The surface covered by the binder in this study was largely helical, bordered by strands and a loop, and mixed aromatic side chains with charged ones. It belonged to the Holliday junction nuclease RuvC of an unclassified Caudoviricetes virus, and the binder was a nanobody.

Target sequence: MNRGLYRSLGLDPGSRNLGYGVLDIDLVQAMKDKFQTEVKHMESVLVDQIVRKYETRWFGRTERQRRLKSCGLFAQGLVEHFDPDCVVIEDAYLNRRQPTSYRSLSEGIIYLVEAIREVDETIPIYIIEAMRAKKAVGAKPKRGDDQKKIVKEAILNNKEIILPEDFLRKSEHAMDAVALSHFGCVEWWEENGCFYSTQ

Starting nanobody: QVQLQESGGGLVQAGGSLRLSCAASGSISGFINVGWYRQAPGKEREQVAGIFKYGGTVYADSVKGRFTISRDNDTVYLQMNSLKPEDTAVYYCAAKPFSIFDFDEDDHYWGQGTQVTVSS

Every structure and outcome described here was a computed prediction, and none was measured in a laboratory. Residues are numbered sequentially along each chain, without an antibody scheme. The starting nanobody, the first working design, could not be placed reliably on the target.

## Trial 1: Position 96

When lysine 96 to glutamate was introduced into CDR3, predicted binding weakened. Neither version settled into a dependable pose, so no contacts could explain the cost of this charge reversal. The lysine stayed.

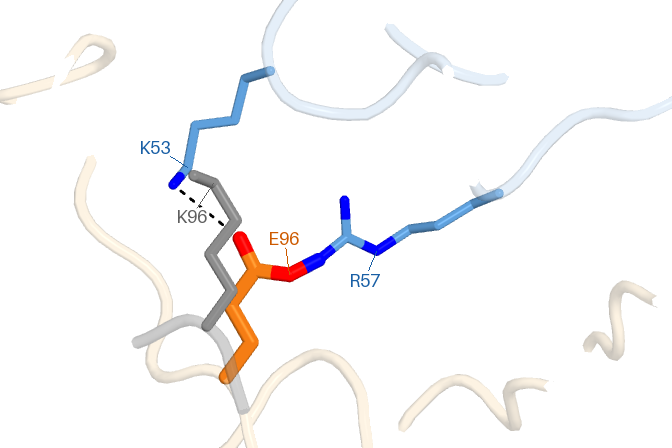
Lysine 96 to glutamate, with the old side chain gray, the new one orange, and target Lys53 and Arg57 blue. Throughout, dashed lines are the polar contacts of just the one model drawn; the text counts only contacts that most of the models share.

## Trial 2: Position 33

Taken on its own, asparagine 33 to tyrosine in CDR1 appeared to favor binding in the model. The nanobody now had a defined pose, although the new ring only grazed target Glu55, too little to explain the gain. Tyr33 entered the working design.

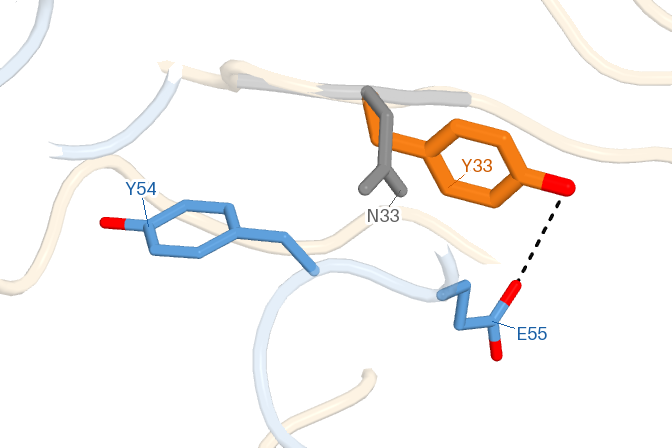
Asparagine 33 to tyrosine, with target Tyr54 and Glu55.

## Trial 3: Position 98

The edit modeled here was phenylalanine 98 to tryptophan in CDR3, and it left predicted binding about the same. The larger ring kept its contact with target Gly77 and reached Gln76, but the binder lost contacts elsewhere with target Glu55, Trp58 and Phe59, perhaps offsetting this. Phenylalanine was retained.

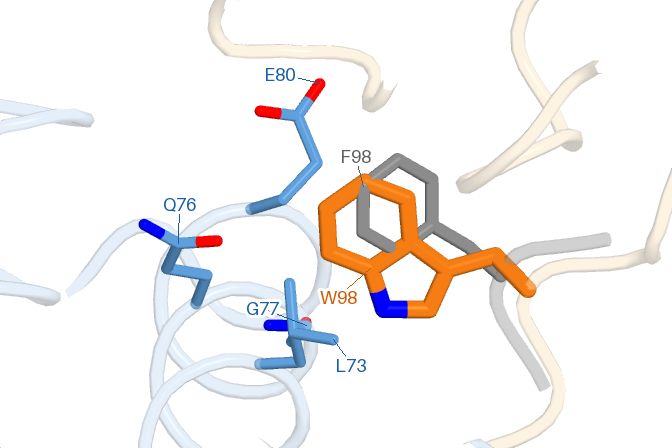
Phenylalanine 98 to tryptophan, with target Leu73, Gln76, Gly77 and Glu80.

## Trial 4: Positions 55 and 102

When glycine 55 to asparagine and aspartate 102 to glutamate were introduced, predicted binding hardly moved. In CDR2, Asn55 exchanged a glancing contact with target Glu118 for a hydrogen bond to Gln76. In CDR3, residue 102 kept its backbone hydrogen bond to target Lys53, a kind of bond that can survive side-chain replacement. Neither edit was kept.

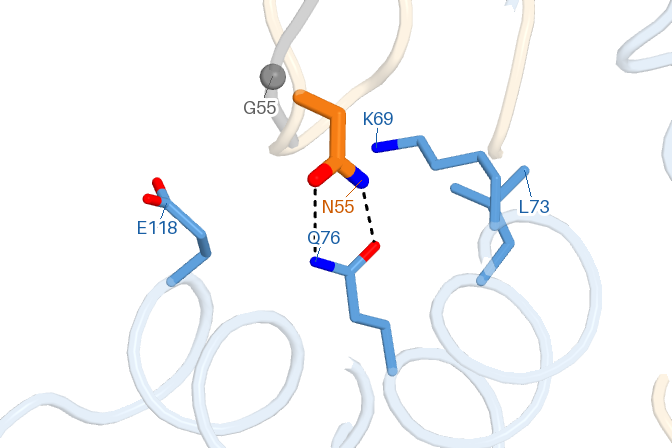
Glycine 55 to asparagine, with target Lys69, Leu73, Gln76 and Glu118.

## Trial 5: Position 54

By itself, tyrosine 54 to leucine in CDR2 was predicted to disfavor binding strongly. The tyrosine had rested against target Gln76, Glu118 and Val119 and hydrogen-bonded to Glu80. Leucine offers neither a flat ring nor a hydroxyl, which may be why the complex lost its defined pose. The edit was discarded.

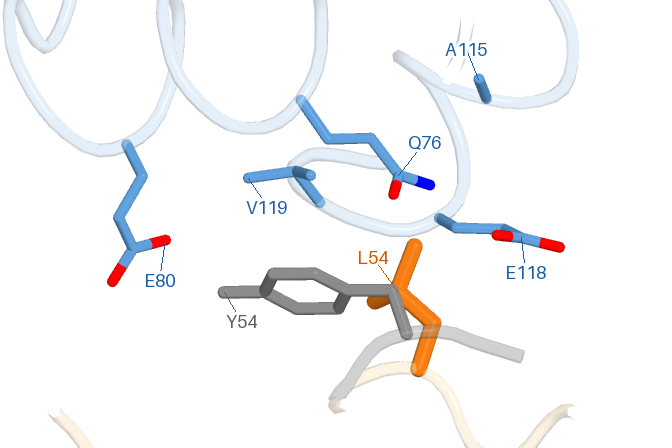
Tyrosine 54 to leucine, overlaid on the earlier pose, with target Gln76, Glu80, Glu118 and Val119.

## Trial 6: Positions 54 and 55

Modeled next were tyrosine 54 to asparagine and glycine 55 to aspartate, which greatly impaired predicted binding. No reliable placement remained. Asparagine can hydrogen-bond but probably could not replace the ring's packing, and aspartate may have repelled target Glu118. Their effects could not be separated, and both were dropped.

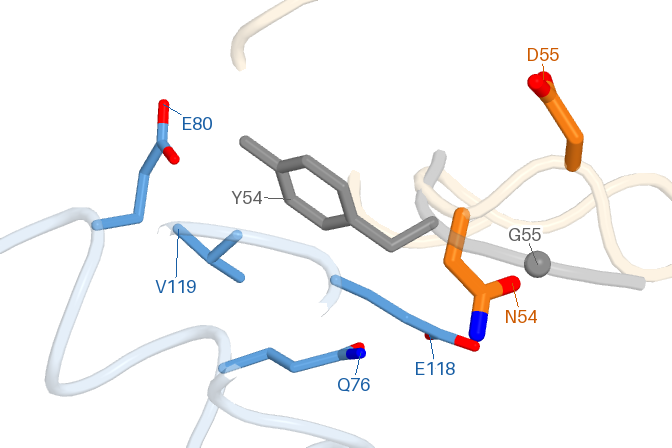
Tyrosine 54 to asparagine and glycine 55 to aspartate, overlaid on the earlier pose, with target Gln76, Glu80, Glu118 and Val119.

## Trial 7: Positions 54 and 99

With tyrosine 54 to proline and serine 99 to isoleucine in the binder, predicted binding fell sharply. The pose again became uncertain. Proline removed the aromatic ring and may have distorted CDR2, while isoleucine could have disturbed the backbone hydrogen bond between CDR3 residue 99 and target Lys53. The working design stood.

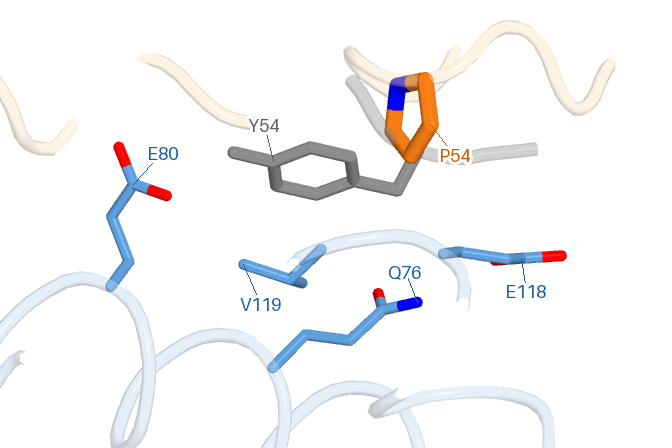
Tyrosine 54 to proline, overlaid on the earlier pose, with target Gln76, Glu80, Glu118 and Val119.

## Trial 8: Positions 58 and 99

Taken together, valine 58 to aspartate and serine 99 to aspartate appeared to favor binding in the model. In CDR2, Asp58 preserved valine's packing against target Trp58 and Phe59 and added a hydrogen bond to the Phe59 backbone; loops often leave backbone groups free for such partners. Asp99 shifted its backbone hydrogen bond from target Lys53 to target Tyr54, and binder Tyr33 and Phe52 settled against target Thr56 as some other contacts lapsed. Both edits were carried forward, their separate shares unknown.

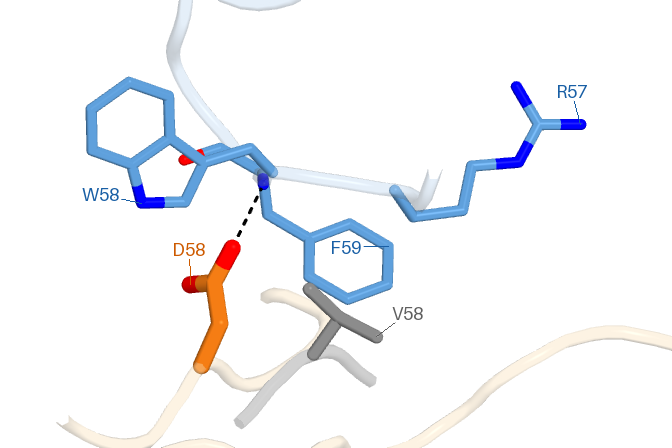
Valine 58 to aspartate, with target Arg57, Trp58 and Phe59.

## Trial 9: Positions 101 and 103

This trial modeled phenylalanine 101 to tyrosine with phenylalanine 103 to proline, and predicted binding was severely impaired. In CDR3, Phe101 had lain against target His41, His81 and Phe82, and Phe103 against Val45, Gln49, Ile50, Lys53 and Phe74. The variant had no dependable pose. A poorly accommodated hydroxyl or a proline-constrained loop could each have been responsible, and neither edit was kept.

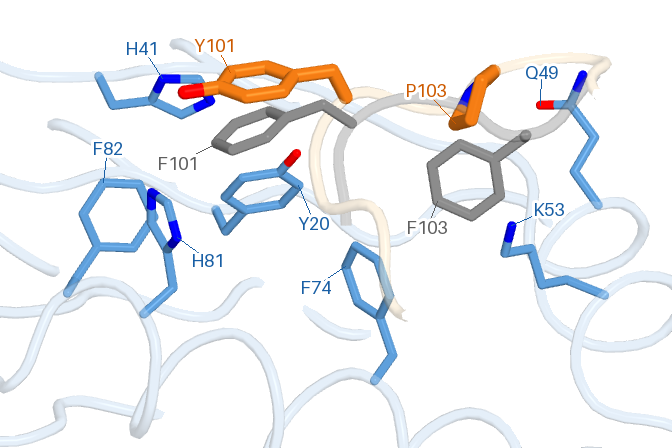
Phenylalanine 101 to tyrosine and phenylalanine 103 to proline, with target residues including His41, Lys53, Phe74, His81 and Phe82.

## Trial 10: Position 98 again

When phenylalanine 98 to tryptophan was introduced into the updated working design, predicted binding stayed about the same. The indole added target Gln76 to existing contacts with Gly77 and Glu80, while binder Lys96 lost touch with target Thr56. Extra bulk seemed merely tolerated, and phenylalanine remained.

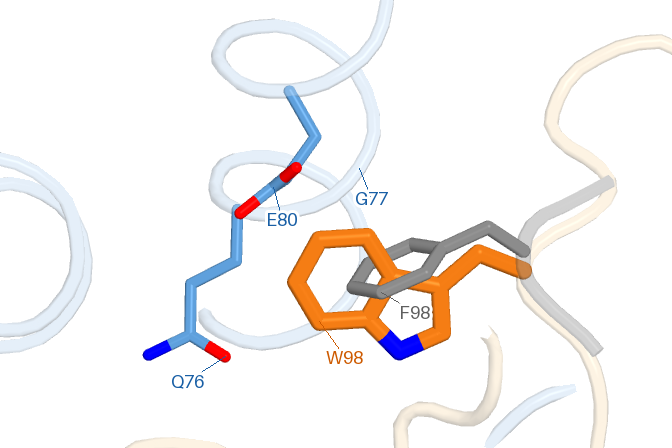
Phenylalanine 98 to tryptophan, with target Gln76, Gly77 and Glu80.

## Trial 11: Position 104

On its own, aspartate 104 to glutamate in CDR3 appeared neutral for predicted binding. Neither acid held a lasting contact with the target, so the added length probably mattered little, although binder Phe101 slipped from target Phe82. The edit was set aside.

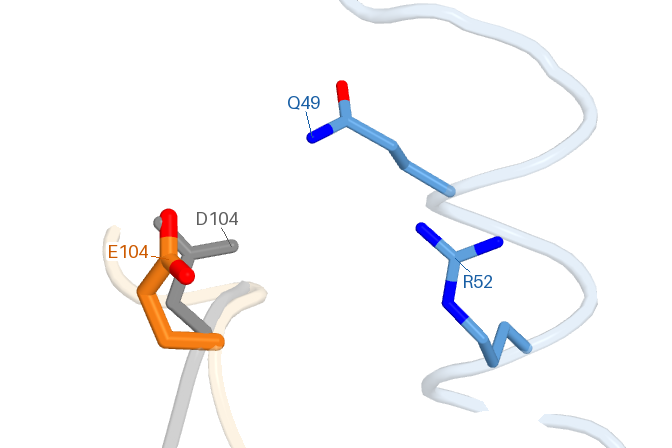
Aspartate 104 to glutamate, with target Gln49 and Arg52.

## Trial 12: Positions 33 and 107

The pair modeled here, tyrosine 33 to arginine and aspartate 107 to serine, impaired predicted binding. Arg33 still leaned on target Thr56, but in CDR3 Ser107 offered target Lys53 only a hydrogen bond in place of packing and a salt bridge. Binder Asp58 also lost its bond to target Phe59. Making the binder more positive near target Lys53 and Arg57 was a plausible cause. Both edits were rejected.

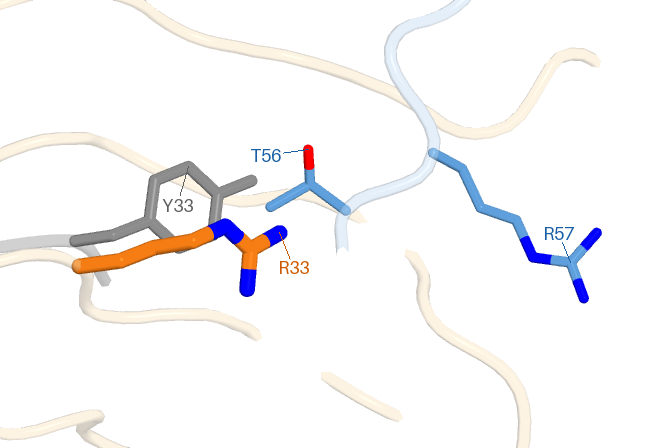
Tyrosine 33 to arginine, with target Thr56 and Arg57.

## Trial 13: Position 58

Once aspartate 58 to serine was introduced, predicted binding weakened. Serine only brushed target Phe59, giving up the backbone hydrogen bond and the packing against Trp58. This suggested that the aspartate's reach and carboxylate mattered, and it was retained.

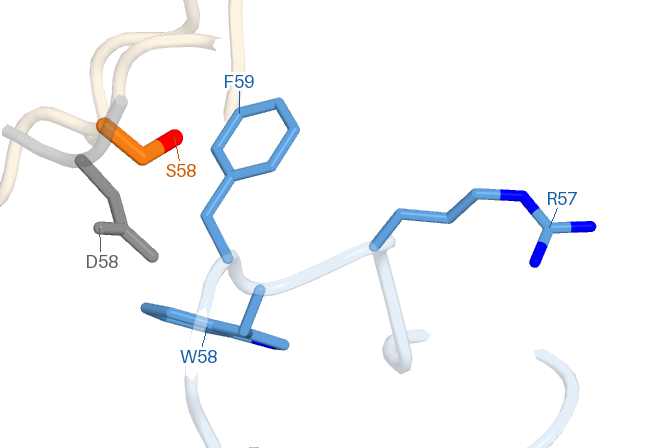
Aspartate 58 to serine, with target Arg57, Trp58 and Phe59.

## Trial 14: Position 54 again

Taken alone, tyrosine 54 to arginine was predicted to disfavor binding. Arginine formed a salt bridge with target Glu80 and still touched Val119, but no longer covered Gln76 or Glu118. Charge pairing apparently preserved a pose without fully replacing the ring's broad contact. Tyrosine stayed.

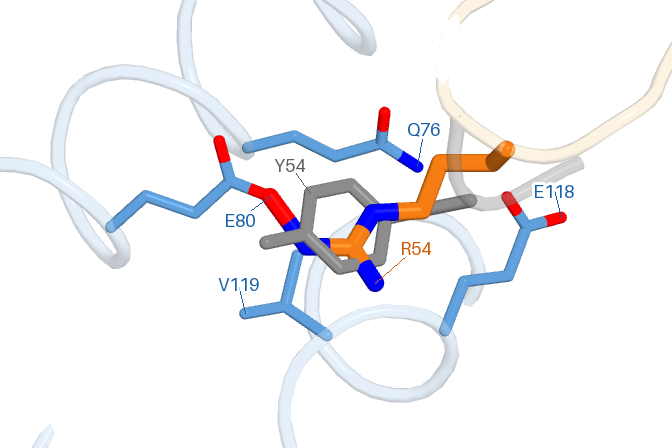
Tyrosine 54 to arginine, with target Gln76, Glu80, Glu118 and Val119.

## Trial 15: Positions 96 and 103

Modeled in this case were lysine 96 to glutamate and phenylalanine 103 to leucine, which enhanced predicted binding. Glu96 traded contacts with target Thr56 and the Lys53 backbone for a salt bridge to Arg57, against which binder Tyr33 and Phe52 now packed. Binder Asp58 gained a salt bridge to target Arg61, while Asp99 lost its backbone bond. Leu103 kept the phenylalanine's partners except target Val45.

Glu96 had been unfavorable in the first trial, so any benefit probably depended on the intervening edits or on Leu103. Neither edit was isolated in this background, and both were kept.

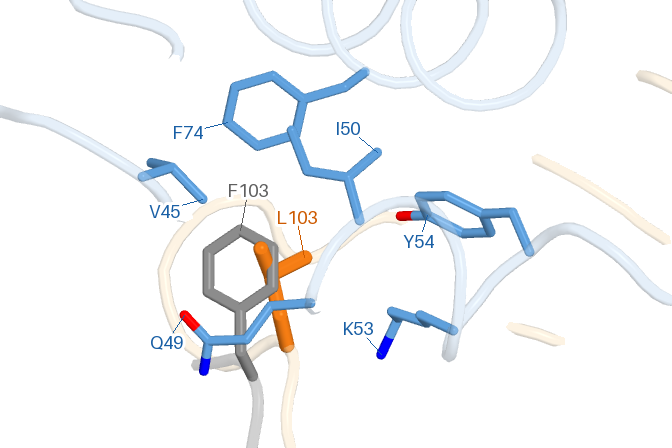
Phenylalanine 103 to leucine, with target Val45, Gln49, Ile50, Lys53, Tyr54 and Phe74.

## The resulting interface

The best design carried Tyr33, Asp58, Glu96, Asp99 and Leu103. It was predicted to bind far better than the start, with moderate confidence in its interface.

Final nanobody: QVQLQESGGGLVQAGGSLRLSCAASGSISGFIYVGWYRQAPGKEREQVAGIFKYGGTDYADSVKGRFTISRDNDTVYLQMNSLKPEDTAVYYCAAEPFDIFDLDEDDHYWGQGTQVTVSS

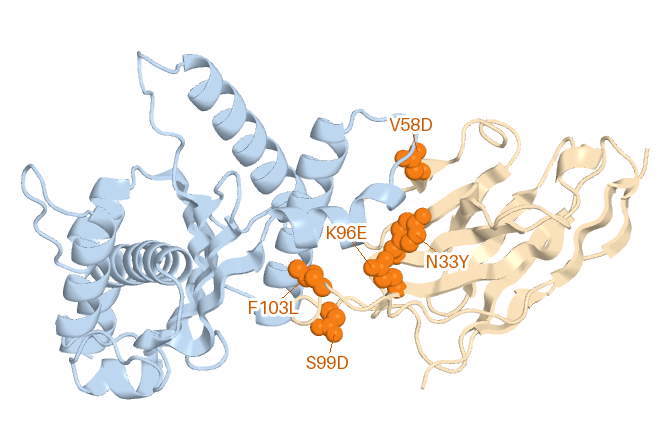
The final complex, with the target pale blue, the binder pale orange, and side chains that differ from the start as orange spheres.

The predictions favored tyrosine at binder position 54, covering the target around Gln76 and Val119 while bonding to Glu80. They also favored nonpolar CDR3 side chains at 98, 100, 101 and 103, along the helical surface around target Phe74, Gly77 and His81. Binder acids at 58, 96 and 107 paired with target Arg61, Arg57 and Lys53 respectively, and aromatic rings at binder 33 and 52 lay against target Arg57.

Enlarging binder residues 98, 102 or 104 brought no predicted gain. The predictions argued against replacing binder Tyr54, shortening Asp58 to serine, or introducing either Tyr101 with Pro103 or Arg33 with Ser107.